The binder covers a mostly helical surface of the HTH-type transcriptional repressor Bm3R1, from Bacillota, where aromatic and aliphatic side chains lie among charged groups and short loops.

Target sequence: MGKREDILTATLELITEEGLQSVTFAKIFKRANVGSGTLYNYFQNKEELVNALYKEIIRHMSDFCIQNYDPAAPLYERFKFFLKKIADFSIAYPKEHWLVDNFSHSPYISEELRNIEDPTMKEFFAVILEGQKQGLIREMDIMLCCSIAGGIVTSVIKGYLNGKYLLTEVEIQQTIEACWKAVKV

Starting minibinder, 70 residues: GEYYSKEDGDIYYYVRKVGDDYEINVDDPDNWWDQYWIYAKVKKIDENTAEATFEYQGETKTVIVERENQ

In silico complex, binder last:
């Protein structure tokens, strides 16, 4: 458990509590219980820190979503697997989900990082492409197809996290089925 | 190394010595995105206090900073 991780954790907490605009290095090093010099040794400014935090969250989500993936499973099972993992991650790590959802189109995240190749996302793209080639998934732009399916999951999870309804395993499965219905032939 | 700081409302100033020069980092919520290490002229007042002068947002600024742990 390193001081860099403590700084990133404190930053995530402060952003979700107070919003990005009100977060300062002073608040961060006090919250993380590190010296100010230590913070500046890891990050030269808030831009660098916020981008490092976003990158770490994307890596964490990628690692989580690929865990136990079986590329030999039937197409529909692989489709469900990734959407289930996205839902599970968002419920288990709501602050990280919130940051990705609120910052993915933000000018505070570098264009490079927003477009970084994510190995897990590449696997999901491959599932979509395979489904299209097999005539099971509608012929449309792959990015648009992923956005439709992911958007349904993300929207449903956001409502649950905001207290609008309950979300049991049954409703999660119904949500995944809706994603399939939205993109299937 | 040699370090100074000043918390002035929501703005945090941090000064470090780099070789024979000094640099200041200004953590200003109203200038969030432009947080860089800036050359600072440091004039020591006493063992624990110094005057840091630097260019910030097109103006020359001077702040009194206090020594931190070495």
């Amino acid at each position: 458990m390193g001081k860099r991780e403590d700084i990133l954790t404190a930053t995530l907490e402060l952003i979700t509590e107070e919003g990005l605009q009100s977060v300062t290095f002073a608040k961060i090093f006090k919250r993380a219980n590190v010296g100010s010099g230590t913070l500046y040794n890891y990050f030269q400014n808030k831009e660098e820190l916020v981008n490092a935090l976003y990158k770490e969250i994307i890596r964490h989500m990628s690692d989580f979503c690929i865990q136990n993936y079986d590329p030999a499973a039937p197409l529909y099972e692989r489709f469900k697997f990734f959407l289930k993992k996205i839902a599970d991650f968002s419920i288990a790590y709501p602050k990280e989900h919130w940051l990705v959802d609120n910052f993915s189109h933000s000018p505070y995240i570098s264009e490079e990082l927003r477009n970084i190749e994510d190995p897990t996302m590449k696997e999901f793209f491959a599932v979509i492409l395979e489904g299209q080639k097999q005539g099971l998934i509608r012929e449309m732009d792959i990015m648009l197809c992923c956005s439709i399916a992911g958007g349904i999951v993300t929207s449903v999870i956001k409502g649950y996290l905001n207290g609008k309804y309950l979300l049991t395993e049954v409703e999660i499965q119904q949500t995944i089925e809706a994603c399939w219905k939205a993109v299937k032939v | 190394g040699e370090y100074y700081s000043k918390e002035d409302g929501d703005i945090y100033y941090y000064v470090r010595k780099v070789g024979d020069d000094y640099e200041i980092n200004v953590d200003d919520p109203d200038n969030w995105w432009d947080q860089y290490w800036i050359y600072a002229k440091v004039k020591k007042i006493d063992e624990n206090t110094a005057e840091a002068t630097f260019e910030y947002q097109g103006e020359t600024k001077t702040v009194i900073v206090e020594r931190e742990n070495q």

All structures and outcomes here are computed predictions, with no experiment behind them. Each mutant is built on, and compared with, the best design so far, called the template. Changes always refer to the binder.

Problem. State whether Y12F with Y36S is predicted to be favourable or unfavourable for binding.

Solution. Favourable. On the binder's second strand, Y12 rests against target A26 and F29, whereas F12 meets target F29, S36 and Y40. Removing the hydroxyl may let the ring settle between the two aromatics. The binder's loop residue 36 gives up only a glancing contact with target N45. Neither change is tested alone, and both enter the template.

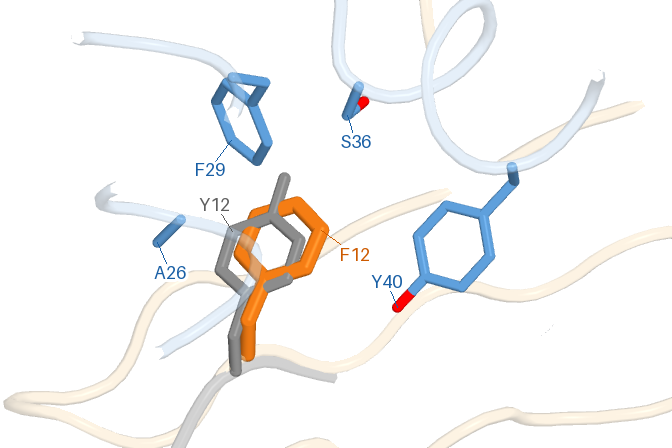
Y12F beside target A26, F29, S36 and Y40, with the old side chain gray, the new one orange and target residues blue. Only one of the repeated predictions is pictured each time, with dashes for its possible hydrogen bonds; only those that persist from model to model count as bonds in the text.

Problem. Is it correct to say that the E7W mutant outperforms the template in modelled binding?

Solution. Incorrect; it underperforms. E7, on the binder's first strand, forms a salt bridge with target K30. Tryptophan leans on target A26 instead, and contact with so small a side chain probably cannot repay the lost charge pair.

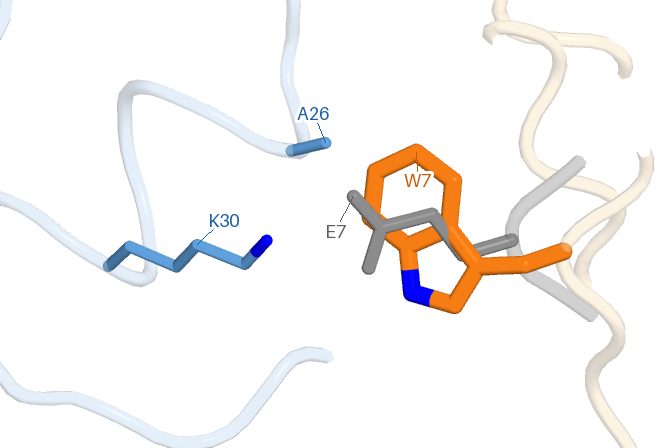
E7W with target A26 and K30.

Problem. Is the W33F mutant predicted to bind the target more strongly?

Solution. No, it appears comparable. This loop tryptophan lies against target E47 and Y108, while phenylalanine lies against target P107 and Y108. The smaller ring seems an adequate substitute, but the template keeps W33.

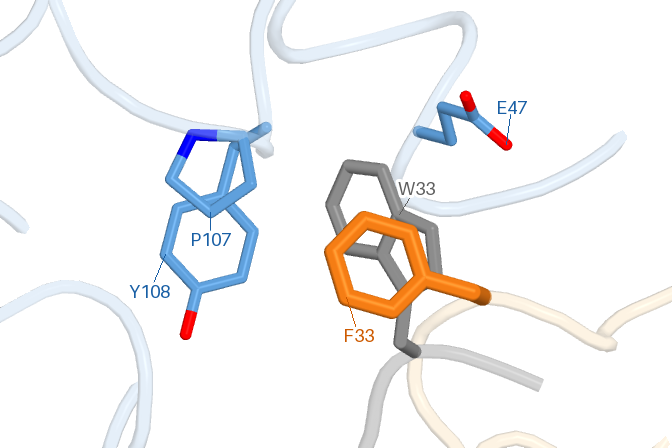
W33F with target E47, P107 and Y108.

Problem. Are D27E, W33F and Q35D together expected to increase affinity for the target?

Solution. No; a large decrease is expected, and the mutant cannot be placed reliably on the target. In the template, third-strand D27 hydrogen-bonds to the backbone of target F25 and pairs with target K46, while loop residue Q35 bonds to target N45 and K46. Since W33F alone is neutral, suspicion falls on the other changes: glutamate may overreach, and the new aspartate may be repelled by target E47.

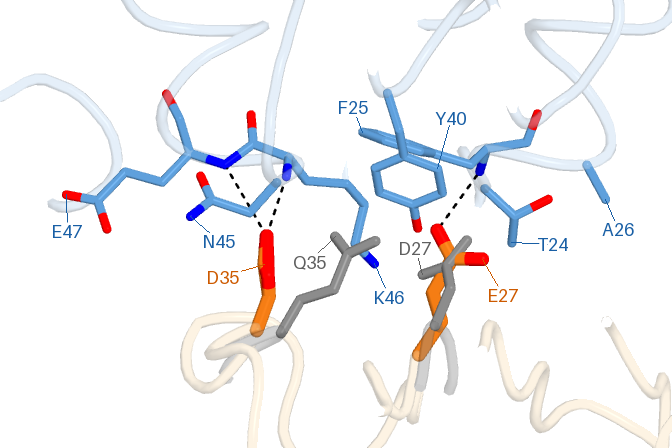
D27E and Q35D with target T24, F25, N45, K46 and E47.

Problem. State whether W33H with Q35Y is favourable or unfavourable for predicted binding.

Solution. Strongly unfavourable, with no dependable binding arrangement. Histidine offers target Y108 a smaller, more polar ring, and tyrosine may be too bulky to reproduce glutamine's fit against target N45 and K46. Either change could be responsible.

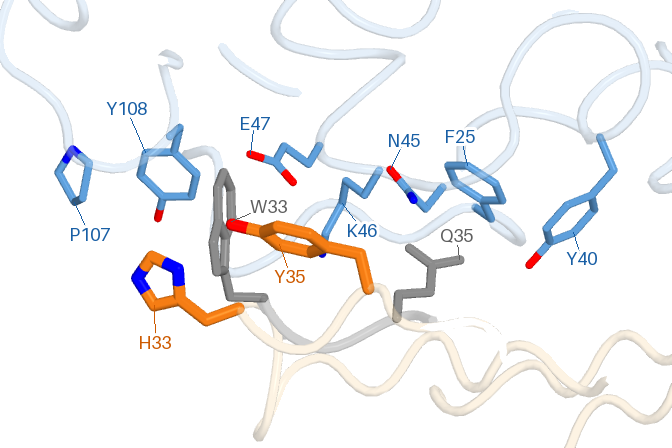
W33H and Q35Y with target N45, K46, E47, P107 and Y108.

Problem. Is it correct to say that the mutant carrying D28H, P29T and W33F outperforms the template in computed binding?

Solution. Correct; it outperforms the template and replaces it. In the binder's loop, D28 has no steady partner, but the backbone of H28 hydrogen-bonds to target K46. Binder P29 only grazes target T24, whereas T29 sits against target S22. Binder F33 touches target E47, P107 and Y108, and binder N31 gains a hydrogen bond to target K46. As W33F alone is neutral, the gain probably needs one or both of the other changes, perhaps through a reshaping of the loop.

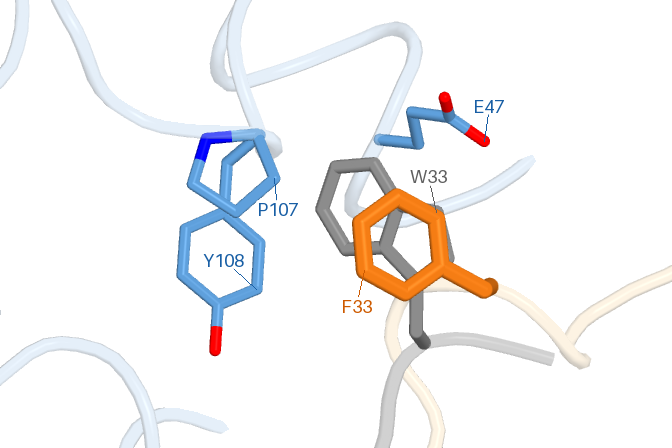
W33F among target E47, P107 and Y108.

Problem. Is the mutant with D27E and F33W predicted to bind more strongly?

Solution. No, it appears to bind far more weakly, and its position on the target is uncertain. Earlier templates accommodate W33, so D27E is the likelier cause, though it is not isolated. The template's D27 bonds to the backbone of target F25 and A26 while pairing with target K46. An extra methylene preserves the charge but may spoil that geometry.

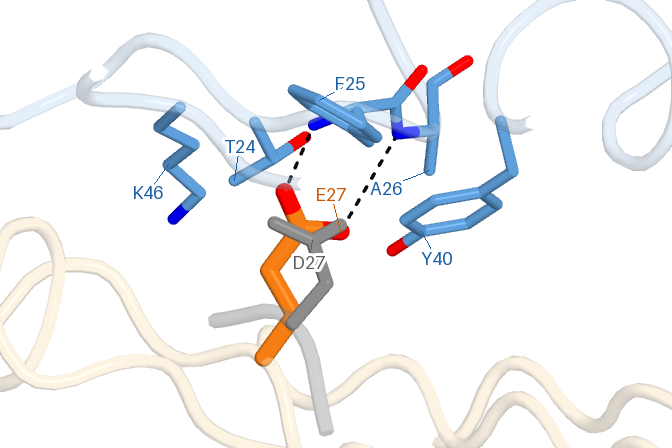
D27E with target T24, F25, A26 and K46.

Problem. Is N31F expected to increase the binder's affinity?

Solution. No; a large decrease is expected. The loop asparagine hydrogen-bonds to target K46, whereas phenylalanine finds no lasting contact. Binder F33 also parts from target P107, and binder D27 loses its bond to the backbone of target A26. A small polar group here seems both to engage the lysine and to steady its neighbours.

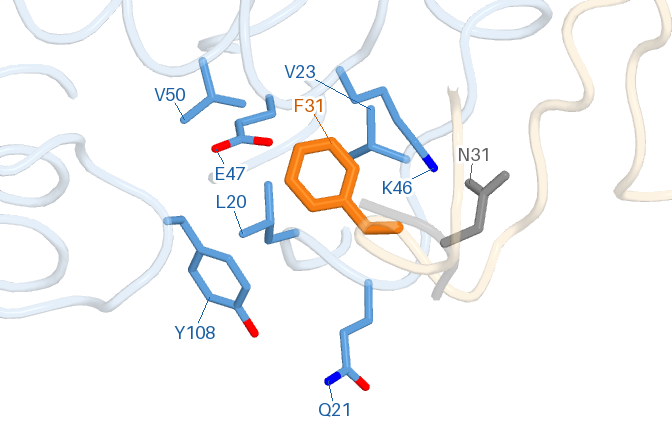
N31F with target L20, Q21, K46, E47 and Y108.

Problem. State whether W32F is predicted to be favourable or unfavourable for binding.

Solution. Favourable, and F32 joins the template. Like tryptophan, the new loop residue nestles among target L20, K46, E47, V50 and Y108, although it gives up contact with target V23 and a hydrogen bond to the backbone of target L20. A smaller ring may fit this partly hydrophobic pocket more easily, but the contacts alone do not explain the gain.

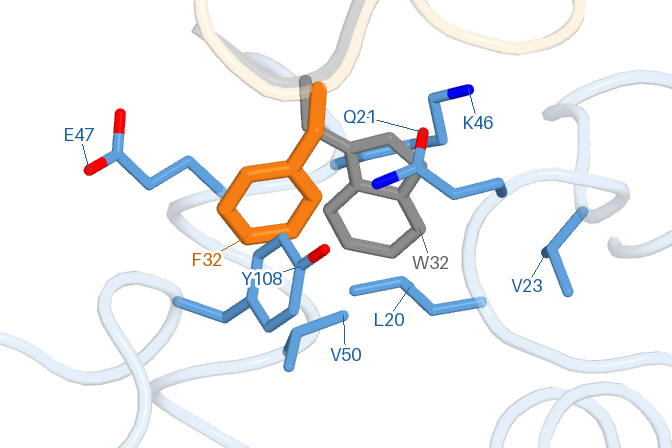
W32F with target L20, V23, K46, E47, V50 and Y108.

Problem. Is it correct to say that the F32Y mutant outperforms the template in predicted binding?

Solution. Incorrect; performance is on par, and the template retains F32. Tyrosine keeps the same packing partners and adds hydrogen bonds to target N51 and the backbone of target Y108. These may merely repay the cost of stripping water from the hydroxyl.

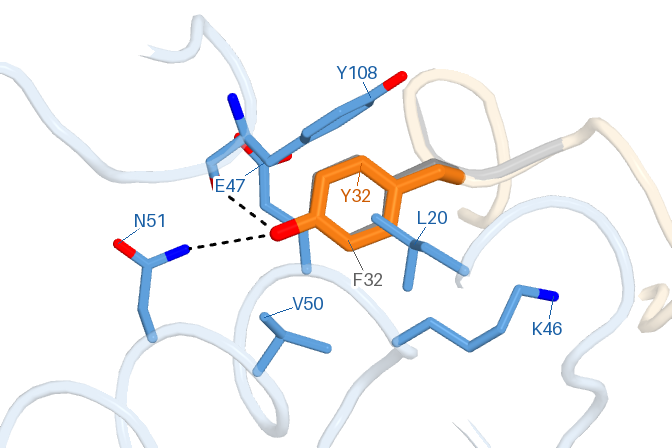
F32Y with target L20, V50, N51 and Y108.

Problem. Is the N25F mutant predicted to bind the target more strongly?

Solution. No, it appears to bind much more weakly, and no trustworthy complex emerges. On the binder's third strand, N25 lies against target Y40 and hydrogen-bonds to the backbone of target Q44. A phenyl ring cannot make that bond and may be too large for the space.

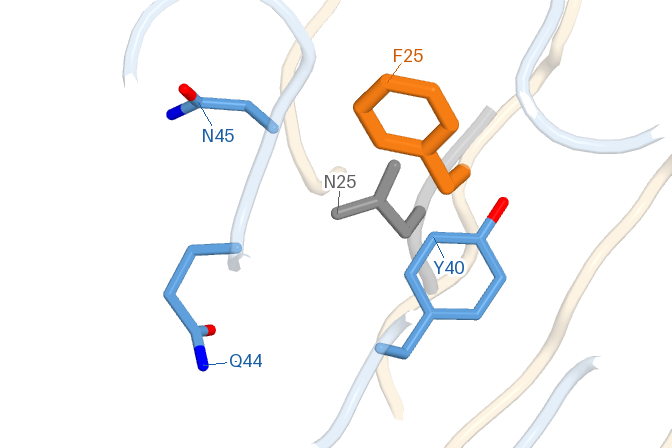
N25F with target Y40, Q44 and N45.

Problem. Are R16Y and D27N together expected to increase affinity?

Solution. No; a steep drop is expected, with no convincing placement of the binder. Its second-strand R16 only brushes target Q44, while its D27 forms a salt bridge with target K46. Asparagine has nearly the same shape as aspartate but no charge, which suggests that the charge matters, although R16Y may contribute.

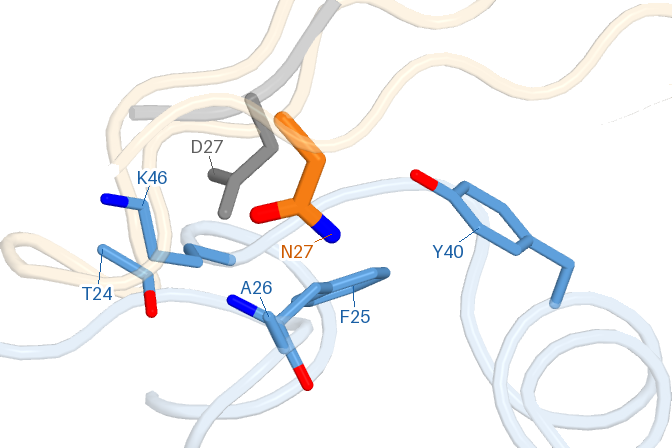
D27N, with the mutant laid onto the template's pose, beside target T24, F25, A26 and K46.

Problem. State whether combining N25P, F32M and F33L is favourable or unfavourable for modelled binding.

Solution. Strongly unfavourable, and the binding mode is left unresolved. Proline tends to disrupt strands and lacks the side-chain amide suited to the backbone of target Q44. Methionine and leucine remain hydrophobic but remove both flat rings from beside target Y108. These possible costs cannot be separated.

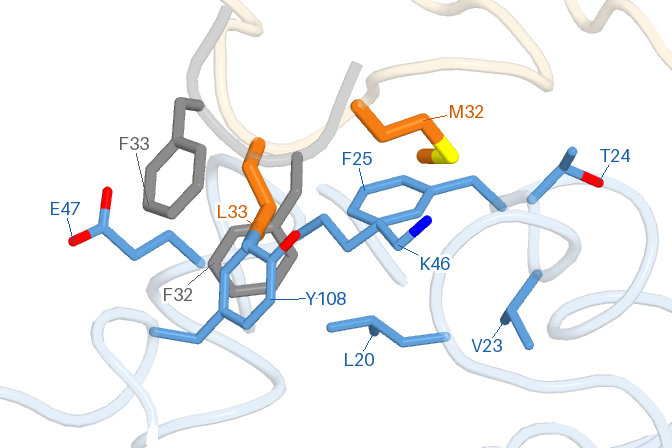
F32M and F33L with target L20, K46, E47 and Y108.

Problem. Is it correct to say that the D30F mutant outperforms the template in computed binding?

Solution. Incorrect; it underperforms by a wide margin. This loop position keeps its backbone-to-backbone hydrogen bond with target Q21, and the ring even adds packing there, while binder W37 loses its packing against target Q44. The contacts hardly explain so large a drop; aspartate may help the loop hold its shape.

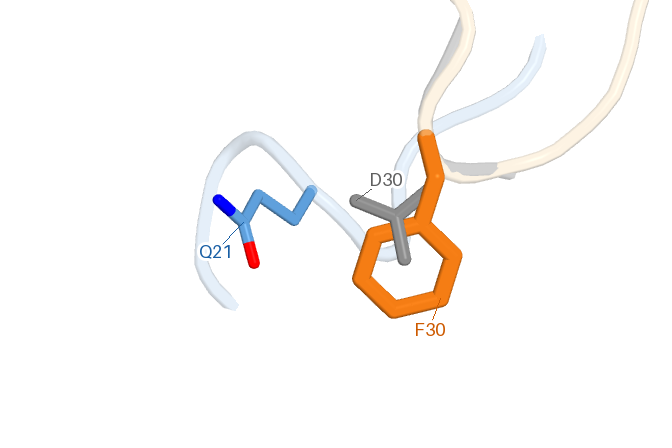
D30F with target Q21.

Problem. Is the mutant carrying E7K, R16K and D30N predicted to bind more strongly?

Solution. No, it appears far weaker. Reversing the charge at binder position 7 removes the salt bridge to target K30. Binder K16 stays marginal beside target Q44, and binder N30 keeps the backbone bond to target Q21. The broken bridge is a plausible cause, in line with E7W, but losing the loop aspartate may also count.

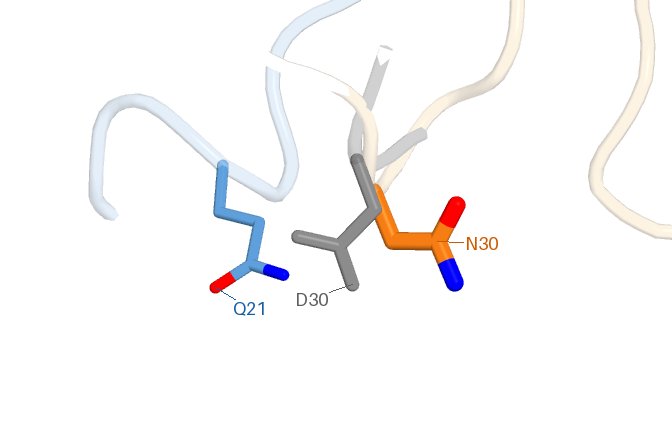
D30N with target Q21.

Problem. Are D30S and N31R together expected to increase affinity for the target?

Solution. No; a large decrease is expected. Serine only skims target Q21, without the backbone bond, and arginine finds no stable partner. Target K46 loses its hydrogen bonds with binder positions 28 and 31. A positive charge near that lysine may unsettle the loop, though either change could do the damage.

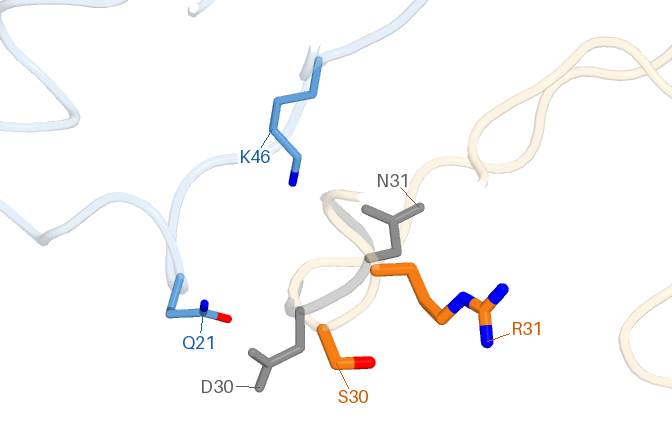
D30S and N31R with target Q21 and K46.

Problem. State whether Q35T is predicted to be favourable or unfavourable for binding.

Solution. Strongly unfavourable. Threonine still bonds through its backbone to target N45 and now touches target E47, but the hydrogen bond to the backbone of target K46 disappears. Binder N25 also loses its bond to target Q44. The short, branched side chain probably lacks glutamine's reach.

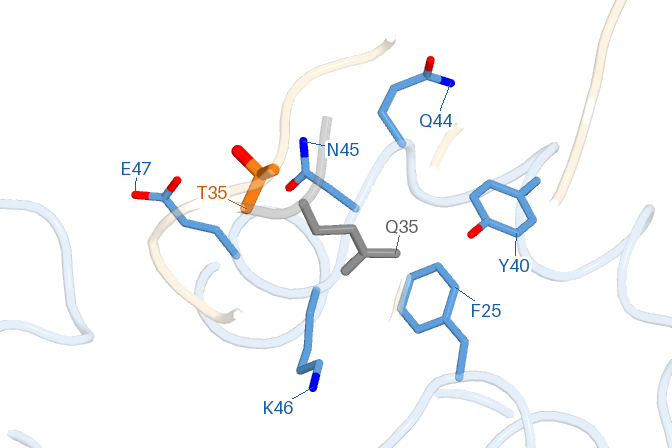
Q35T with target Q44, N45, K46 and E47.

The best design overall carries Y12F, D28H, P29T, W32F, W33F and Y36S. It is predicted to bind far better than the starting design, with a confidently modelled interface.

Final sequence: GEYYSKEDGDIFYYVRKVGDDYEINVDHTDNFFDQSWIYAKVKKIDENTAEATFEYQGETKTVIVERENQ

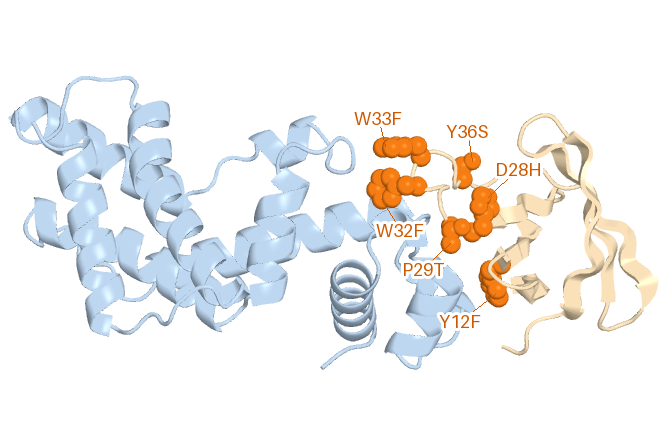
The whole final complex, with the target pale blue, the binder pale orange and side chains that differ from the start as orange spheres.

What, then, does this target want? The predictions favour a closely fitted polar network around target K46: a short, negative side chain at binder position 27, a small amide at 31, a longer amide at 35 and a hydrogen bond from the backbone of 28. They also favour keeping binder N25 against the backbone of target Q44, binder D30 beside target Q21 and binder E7 opposite target K30.

Around that network, they favour aromatic rings. Phenylalanine or tyrosine suits binder position 32 better than tryptophan, and phenylalanine suffices at 33, beside target P107 and Y108. Binder F12 lies against target F29 and Y40, although it, like binder H28, T29 and S36, is supported only in combination. Binder Y14 and W37 also cover target Y40 but are never varied.

The predictions argue against bulky rings at binder positions 7, 25, 30 and 31, and against shortening 35. Every mutant that alters the length or charge of binder D27 also fares far worse, though always alongside other changes. The favoured binder keeps its rings on the target's hydrophobic patches and meets the lysines and exposed backbone with polar side chains of matching length and charge.